Mutating a nanobody against a DUF1330 domain-containing protein

The starting design was a nanobody, modelled with its CDR2 against a helical patch of the target and its CDR3 against neighbouring loops. The target was a DUF1330 domain-containing protein from Alphaproteobacteria. All structures and outcomes here were computed, so each verdict reflects a prediction and no laboratory measurement.

Target sequence: MFHMLTCFDLKPGTEIGAFRSSYSDFVKYMQSINLVEGTGPIGERQSDTAMDTDGERDHSFFVIMSFKDRAQVDEAVALLYAHDGPSEVAHKAVYWKVENPVFICWQDLD

Starting nanobody sequence: QVQLQESGGGLVQPGGSLRLSCAASGTIFSRYEVGWYRQAPGKERELVASIFPIGYPDYAESVEGRFTISRDNVKNTLYLQMNSLKPEDTAMYYCRDGRYKSWGQGTQVTVSS

Numbering runs sequentially along each chain and follows no antibody scheme. In the binder's CDR2, Phe52 rested on target Tyr95 and Pro101, Tyr56 lay against target His83, and Asp58 paired with target Lys92. Binder Glu33, in CDR1, formed a salt bridge with target Lys11. From CDR3, Arg96, Arg99 and Lys101 reached the target's acidic Glu99, Asp58 and Asp9, respectively. Framework residues covered target Pro12 and Trp96. Each candidate was built on the best design so far, the incumbent, and compared with it.

1. The mutation p.Arg96Leu was predicted to be strongly deleterious. In CDR3, Arg96 had lain against target Pro12 while forming a salt bridge with target Glu99. Leucine offered a hydrophobic surface but no charge, and the candidate could not be placed reliably on the target. The lost charge pairing was a plausible cause.

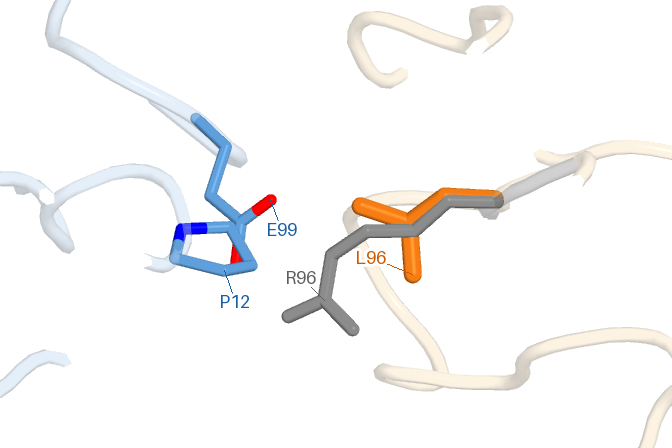
The p.Arg96Leu variant overlaid on the earlier pose near target Pro12 and Glu99, with the old side chain gray, the new one orange and target residues blue. In every panel, a dashed line is a polar contact in that particular model; the discussion ignores those that don't recur across predictions.

2. With p.Gly98Asn, the candidate ranked far lower. This CDR3 glycine had only grazed target Glu99 and Asn100, yet replacing it left the binding mode uncertain. Glycine fits tight spaces and allows unusual backbone angles, and the loop may have needed either property.

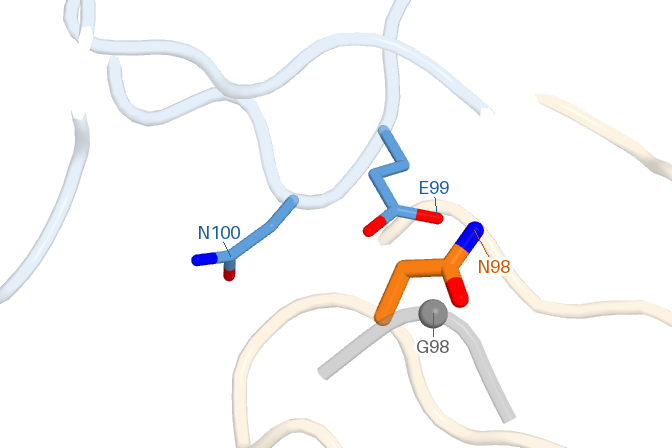
The p.Gly98Asn mutation beside target Glu99 and Asn100.

3. At the same position, p.Gly98Glu was expected to reduce affinity sharply. Again no dependable complex emerged. An acid beside target Glu99 could have been repelled, but uncharged asparagine had also fared badly, so crowding or loop strain was the simpler inference.

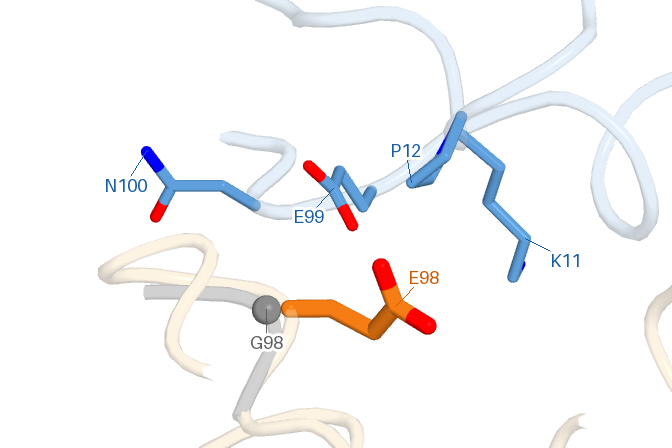
The p.Gly98Glu variant overlaid on the earlier pose, with target Lys11, Pro12, Glu99 and Asn100.

4. In CDR2, p.Tyr56Val was predicted to be neutral. Valine leaned on target His83, as tyrosine had, which suggested that this contact needed neither an aromatic ring nor a hydroxyl. The starting design remained the incumbent.

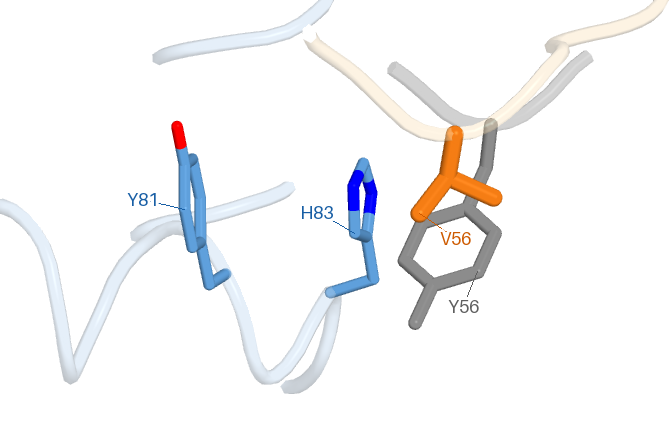
The p.Tyr56Val mutation near target Tyr81 and His83.

5. The pair p.Glu33Ala and p.Tyr56Asn badly underperformed in silico, with no trustworthy placement. Alanine could not keep Glu33's salt bridge to target Lys11, though it removed a charge close to the similarly charged target Glu99. Asparagine put a small polar group where a ring had met target His83. Either mutation, or both, could have been responsible.

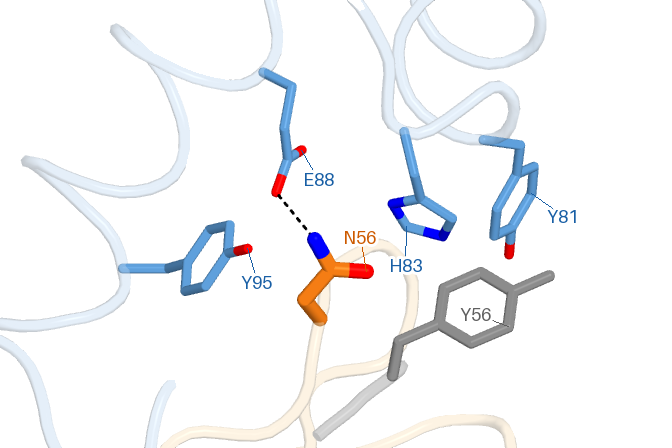
The p.Tyr56Asn mutation with target Tyr81, His83, Glu88 and Tyr95.

6. The candidate carrying p.Tyr59Thr ranked higher and became the incumbent. This CDR2 position hydrogen-bonded to target Lys92 through the backbone both before and after. Nearby, binder Asp58 stopped packing against target Tyr95, and binder Ala60 against target Trp96. These contact changes did not explain the gain.

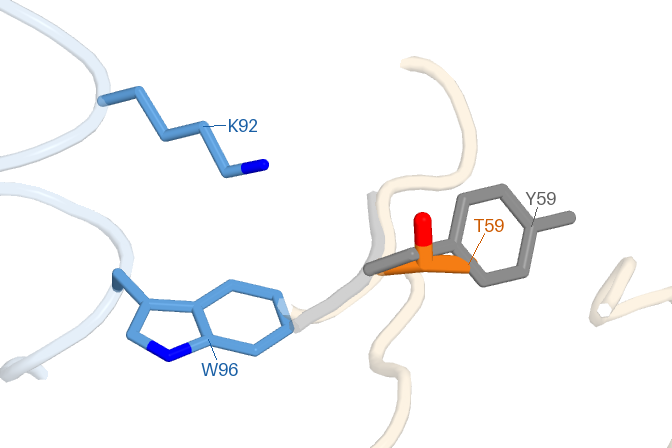
The p.Tyr59Thr mutation beside target Lys92 and Trp96.

7. Together, p.Tyr56His and p.Arg96Asp ranked far worse, and the model found no convincing arrangement. Histidine replaced the ring against target His83 with a smaller, more polar one, while aspartate reversed the charge facing target Glu99. The reversal was the likelier culprit, since losing Arg96 alone had already been damaging.

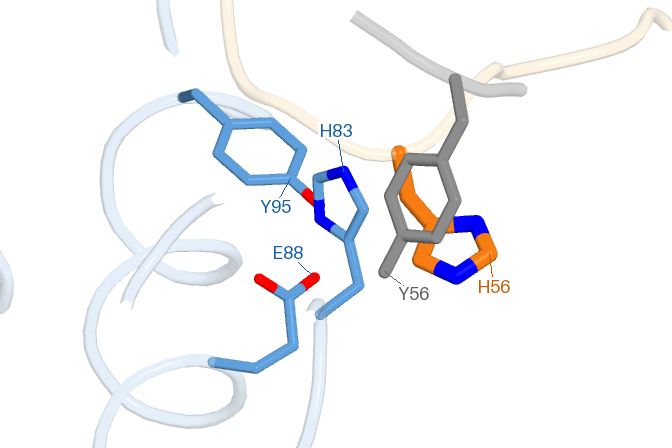
The p.Tyr56His mutation near target His83, Glu88 and Tyr95.

8. Combining p.Thr59Ala with p.Gly98Ile was predicted to be highly deleterious. The complex became too uncertain to read. Alanine could in principle have kept the backbone bond to target Lys92, whereas isoleucine added branched bulk beside target Glu99 and Asn100. Suspicion fell on position 98, although this pair could not isolate it.

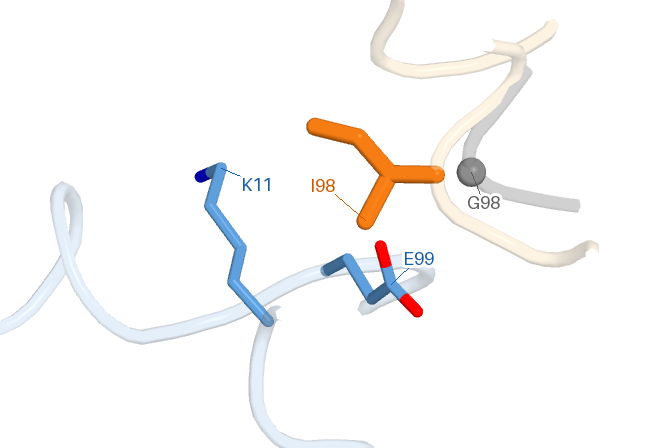
The p.Gly98Ile variant overlaid on the earlier pose, with target Lys11 and Glu99.

9. A large drop in affinity was expected for p.Arg96Lys with p.Lys101Leu. Both sat in CDR3, and the candidate had no well-defined position on the target. Lysine kept the positive charge facing target Glu99 but lacked arginine's reach and flat guanidinium group. Leucine gave up the salt bridge to target Asp9. Their effects could not be separated.

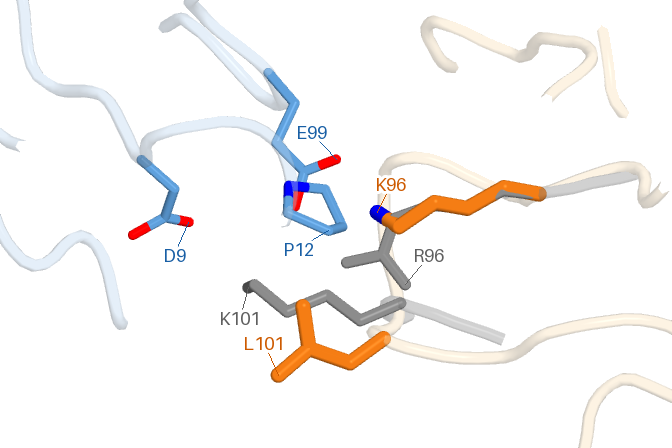
The p.Lys101Leu and p.Arg96Lys variant overlaid on the earlier pose, with target Asp9, Pro12 and Glu99.

10. On its own, p.Arg96Asn ranked far below the incumbent and yielded no credible complex. Short, uncharged asparagine was poorly suited to lying along target Pro12 and pairing with target Glu99. A polar replacement had now fared like a hydrophobic one, pointing to a need for arginine's length and charge.

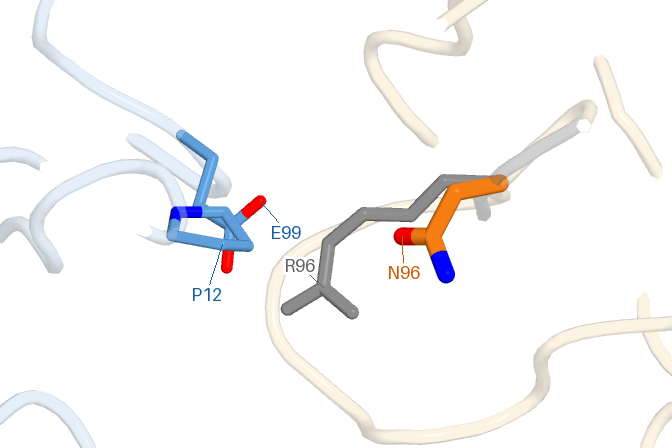
The p.Arg96Asn variant overlaid on the earlier pose, with target Pro12 and Glu99.

11. The candidate with p.Asp58Asn and p.Arg96Lys underperformed heavily in silico, its placement unresolved. Binder Asp58 had formed a salt bridge with target Lys92 and a hydrogen bond with target Tyr95, while lying near the acidic target Glu88. Asparagine removed both the attraction and the possible repulsion. Lysine at 96 had now appeared in two poor candidates, but never alone.

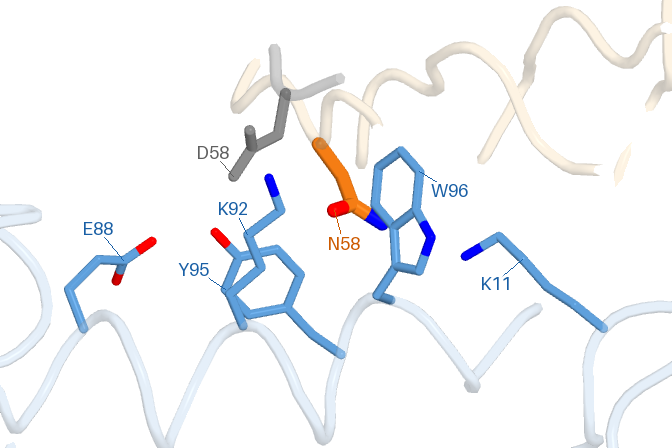
The p.Asp58Asn variant overlaid on the earlier pose, with target Glu88, Lys92, Tyr95 and Trp96.

12. The mutations p.Tyr56Met and p.Lys101Asn together ranked much lower, leaving no reliable model of the interface. Methionine might have covered target His83, as valine had, but asparagine could not form a salt bridge with target Asp9. That made the loss of Lys101 the stronger suspect, without proving it.

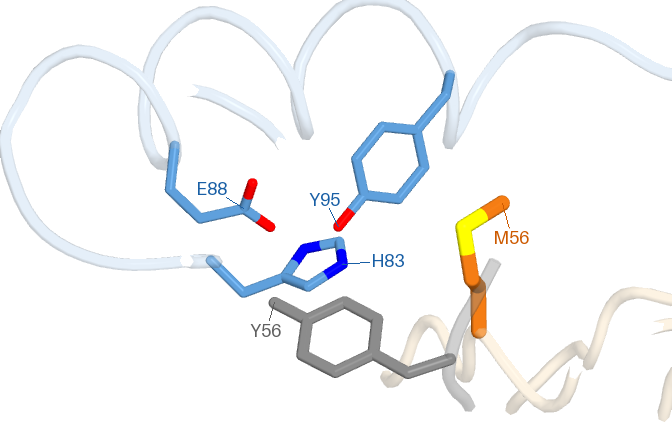
The p.Tyr56Met variant overlaid on the earlier pose, with target His83, Glu88 and Tyr95.

13. In CDR3, p.Arg99Tyr was predicted to be deleterious. Arginine's salt bridge to target Asp58 gave way to a glancing contact between tyrosine and target Asn100. Binder Phe52 also stopped packing on target Pro101, and binder Lys101 on target Asp9, while binder Glu33 was no longer close to target Glu99. Tyrosine apparently offered little in return for the lost contacts.

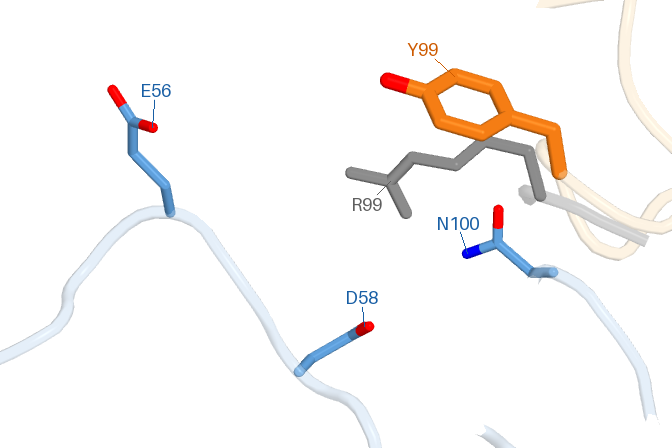
The p.Arg99Tyr mutation with target Glu56, Asp58 and Asn100.

14. Adding p.Ser50Gly was expected to enhance affinity, and this candidate became the incumbent. In CDR2, serine had just brushed target Lys11 and Trp96, and glycine made no persistent contact. Elsewhere, binder Phe52 traded target Pro101 for Trp96, binder Glu33 settled against target Asn100, and binder Gly98 gained a backbone hydrogen bond to that asparagine. Removing the side chain may have let its neighbours seat better. Binder Arg99's salt bridge and binder Lys101's packing were lost here too, so those losses alone probably did not explain the previous result.

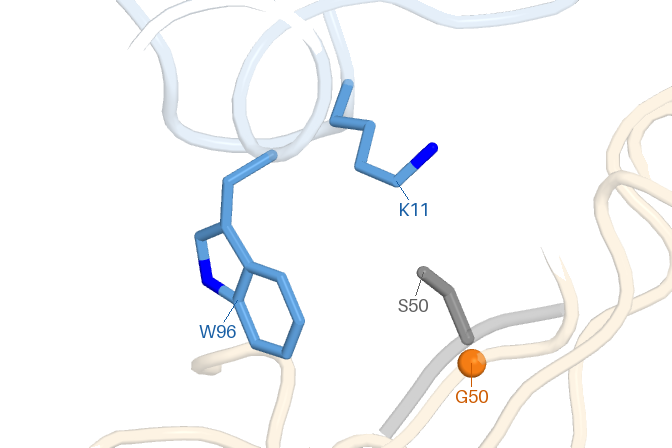
The p.Ser50Gly mutation near target Lys11 and Trp96.

15. The CDR2 pair p.Pro53Val and p.Ile54Thr outperformed the incumbent in silico and replaced it. Position 53 exchanged a faint contact with target Pro101 for one with target Phe103. Threonine packed against target Tyr81, which isoleucine had scarcely reached. Binder Glu33 gained a hydrogen bond to the backbone of target Asn100, while binder Gly98 lost its bond to that residue. The loop may have fitted more closely, but neither mutation could take sole credit.

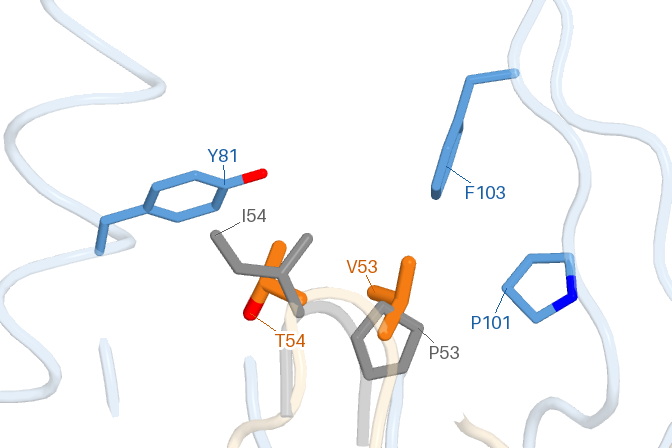
The p.Ile54Thr and p.Pro53Val mutations with target Tyr81, Pro101 and Phe103.

16. With p.Phe52His, the candidate ranked far worse. Phenylalanine in CDR2 had rested against both target Tyr95 and Trp96, whereas histidine kept only Tyr95. Binder Tyr56 also lost the packing it had by then made with target Tyr95. The smaller, more polar ring seemed a poor match for this aromatic patch.

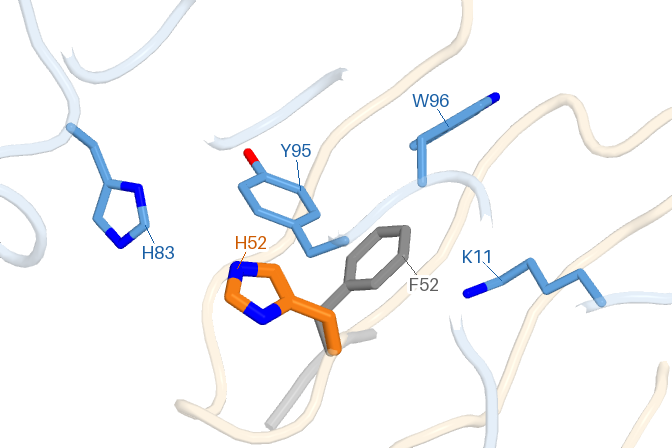
The p.Phe52His mutation with target Lys11, His83, Tyr95 and Trp96.

17. Pairing the reversion p.Thr59Tyr with p.Lys101His was predicted to be severely deleterious. The backbone bond from position 59 to target Lys92 survived. Histidine packed against target Asp9 and Glu99 and hydrogen-bonded to the latter, but lysine's salt bridge to Asp9 disappeared. Undoing an earlier gain and replacing a charge with a mostly neutral ring could both have contributed.

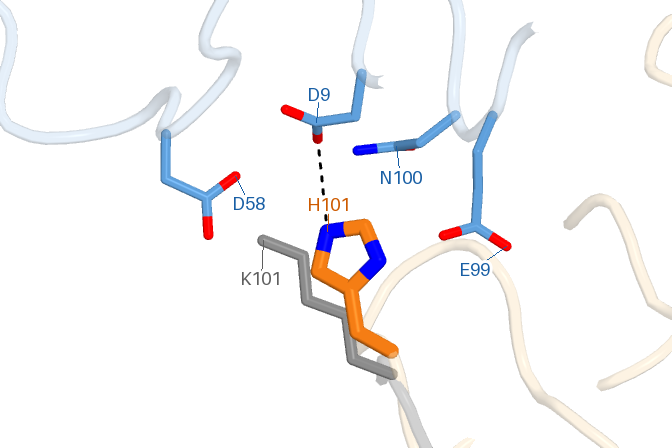
The p.Lys101His mutation with target Asp9, Asp58, Glu99 and Asn100.

18. The candidate with p.Asp58Glu ranked about level with the incumbent and was not kept. The longer CDR2 acid retained the salt bridge to target Lys92 and remained near target Glu88. It gained packing against target Trp96 but lost the hydrogen bond to target Tyr95, which binder Tyr56 also stopped packing against. Charge seemed to matter more here than exact length.

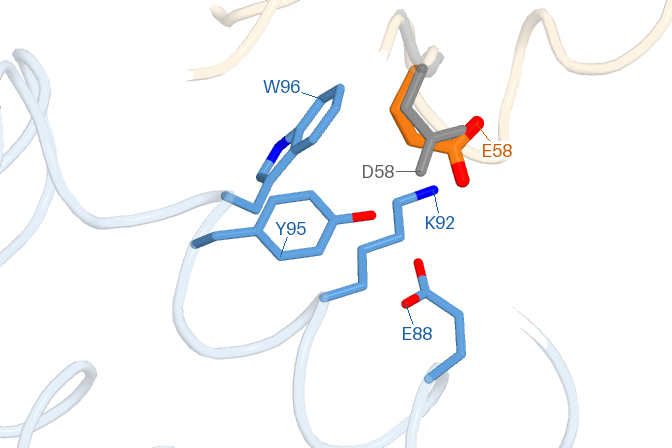
The p.Asp58Glu mutation with target Glu88, Lys92, Tyr95 and Trp96.

19. In CDR2, p.Thr54Arg was predicted to be neutral, leaving the incumbent in place. Arginine lay against target Tyr81, as threonine had. That such different side chains served equally suggested a permissive position with room to spare.

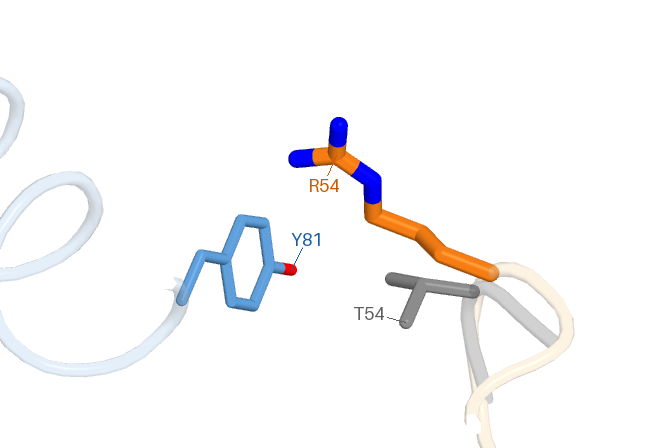
The p.Thr54Arg mutation beside target Tyr81.

The best design overall was candidate 15, carrying p.Ser50Gly, p.Pro53Val, p.Ile54Thr and p.Tyr59Thr. It ranked far higher than the starting design, and its interface was predicted with confidence.

Final nanobody sequence: QVQLQESGGGLVQPGGSLRLSCAASGTIFSRYEVGWYRQAPGKERELVAGIFVTGYPDTAESVEGRFTISRDNVKNTLYLQMNSLKPEDTAMYYCRDGRYKSWGQGTQVTVSS

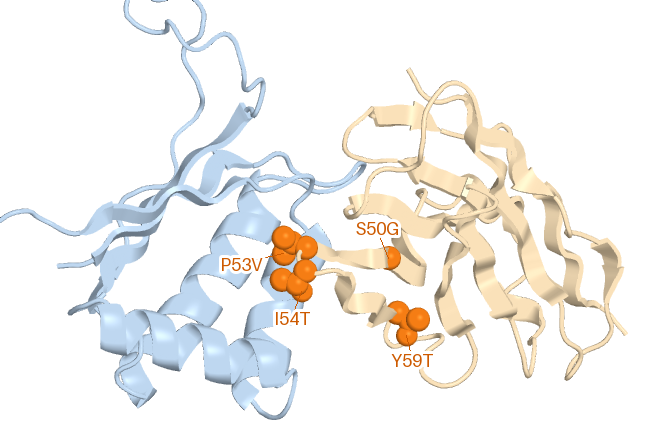
The whole final complex, with the target pale blue, the binder pale orange and side chains that differ from the start shown as orange spheres.

Against the target's loops, the predictions favored complementary charges and a compact CDR3. Binder Arg96, spanning target Pro12 and Glu99, and binder Gly98 had the clearest support, since single replacements of either were very costly. Arginine was preferred to tyrosine at binder position 99. Binder Lys101 facing target Asp9 and binder Glu33 facing target Lys11 also looked worth keeping, though they were changed only alongside other mutations. The framework's Tyr37, Leu47, Ala60 and Trp103 supplied untested packing against target Pro12 and Trp96.

Against the helices, the predictions favored a nonpolar aromatic ring at binder position 52 for target Tyr95 and Trp96, and either acid at 58 for target Lys92. Around these they preferred glycine at 50, threonine at 59, and valine at 53 together with threonine at 54, although position 54 also tolerated arginine and 56 tolerated valine. The changes to avoid were replacing Arg96, adding a side chain at 98, putting a polar ring at 52 and, less certainly, removing the charges at 33 and 101.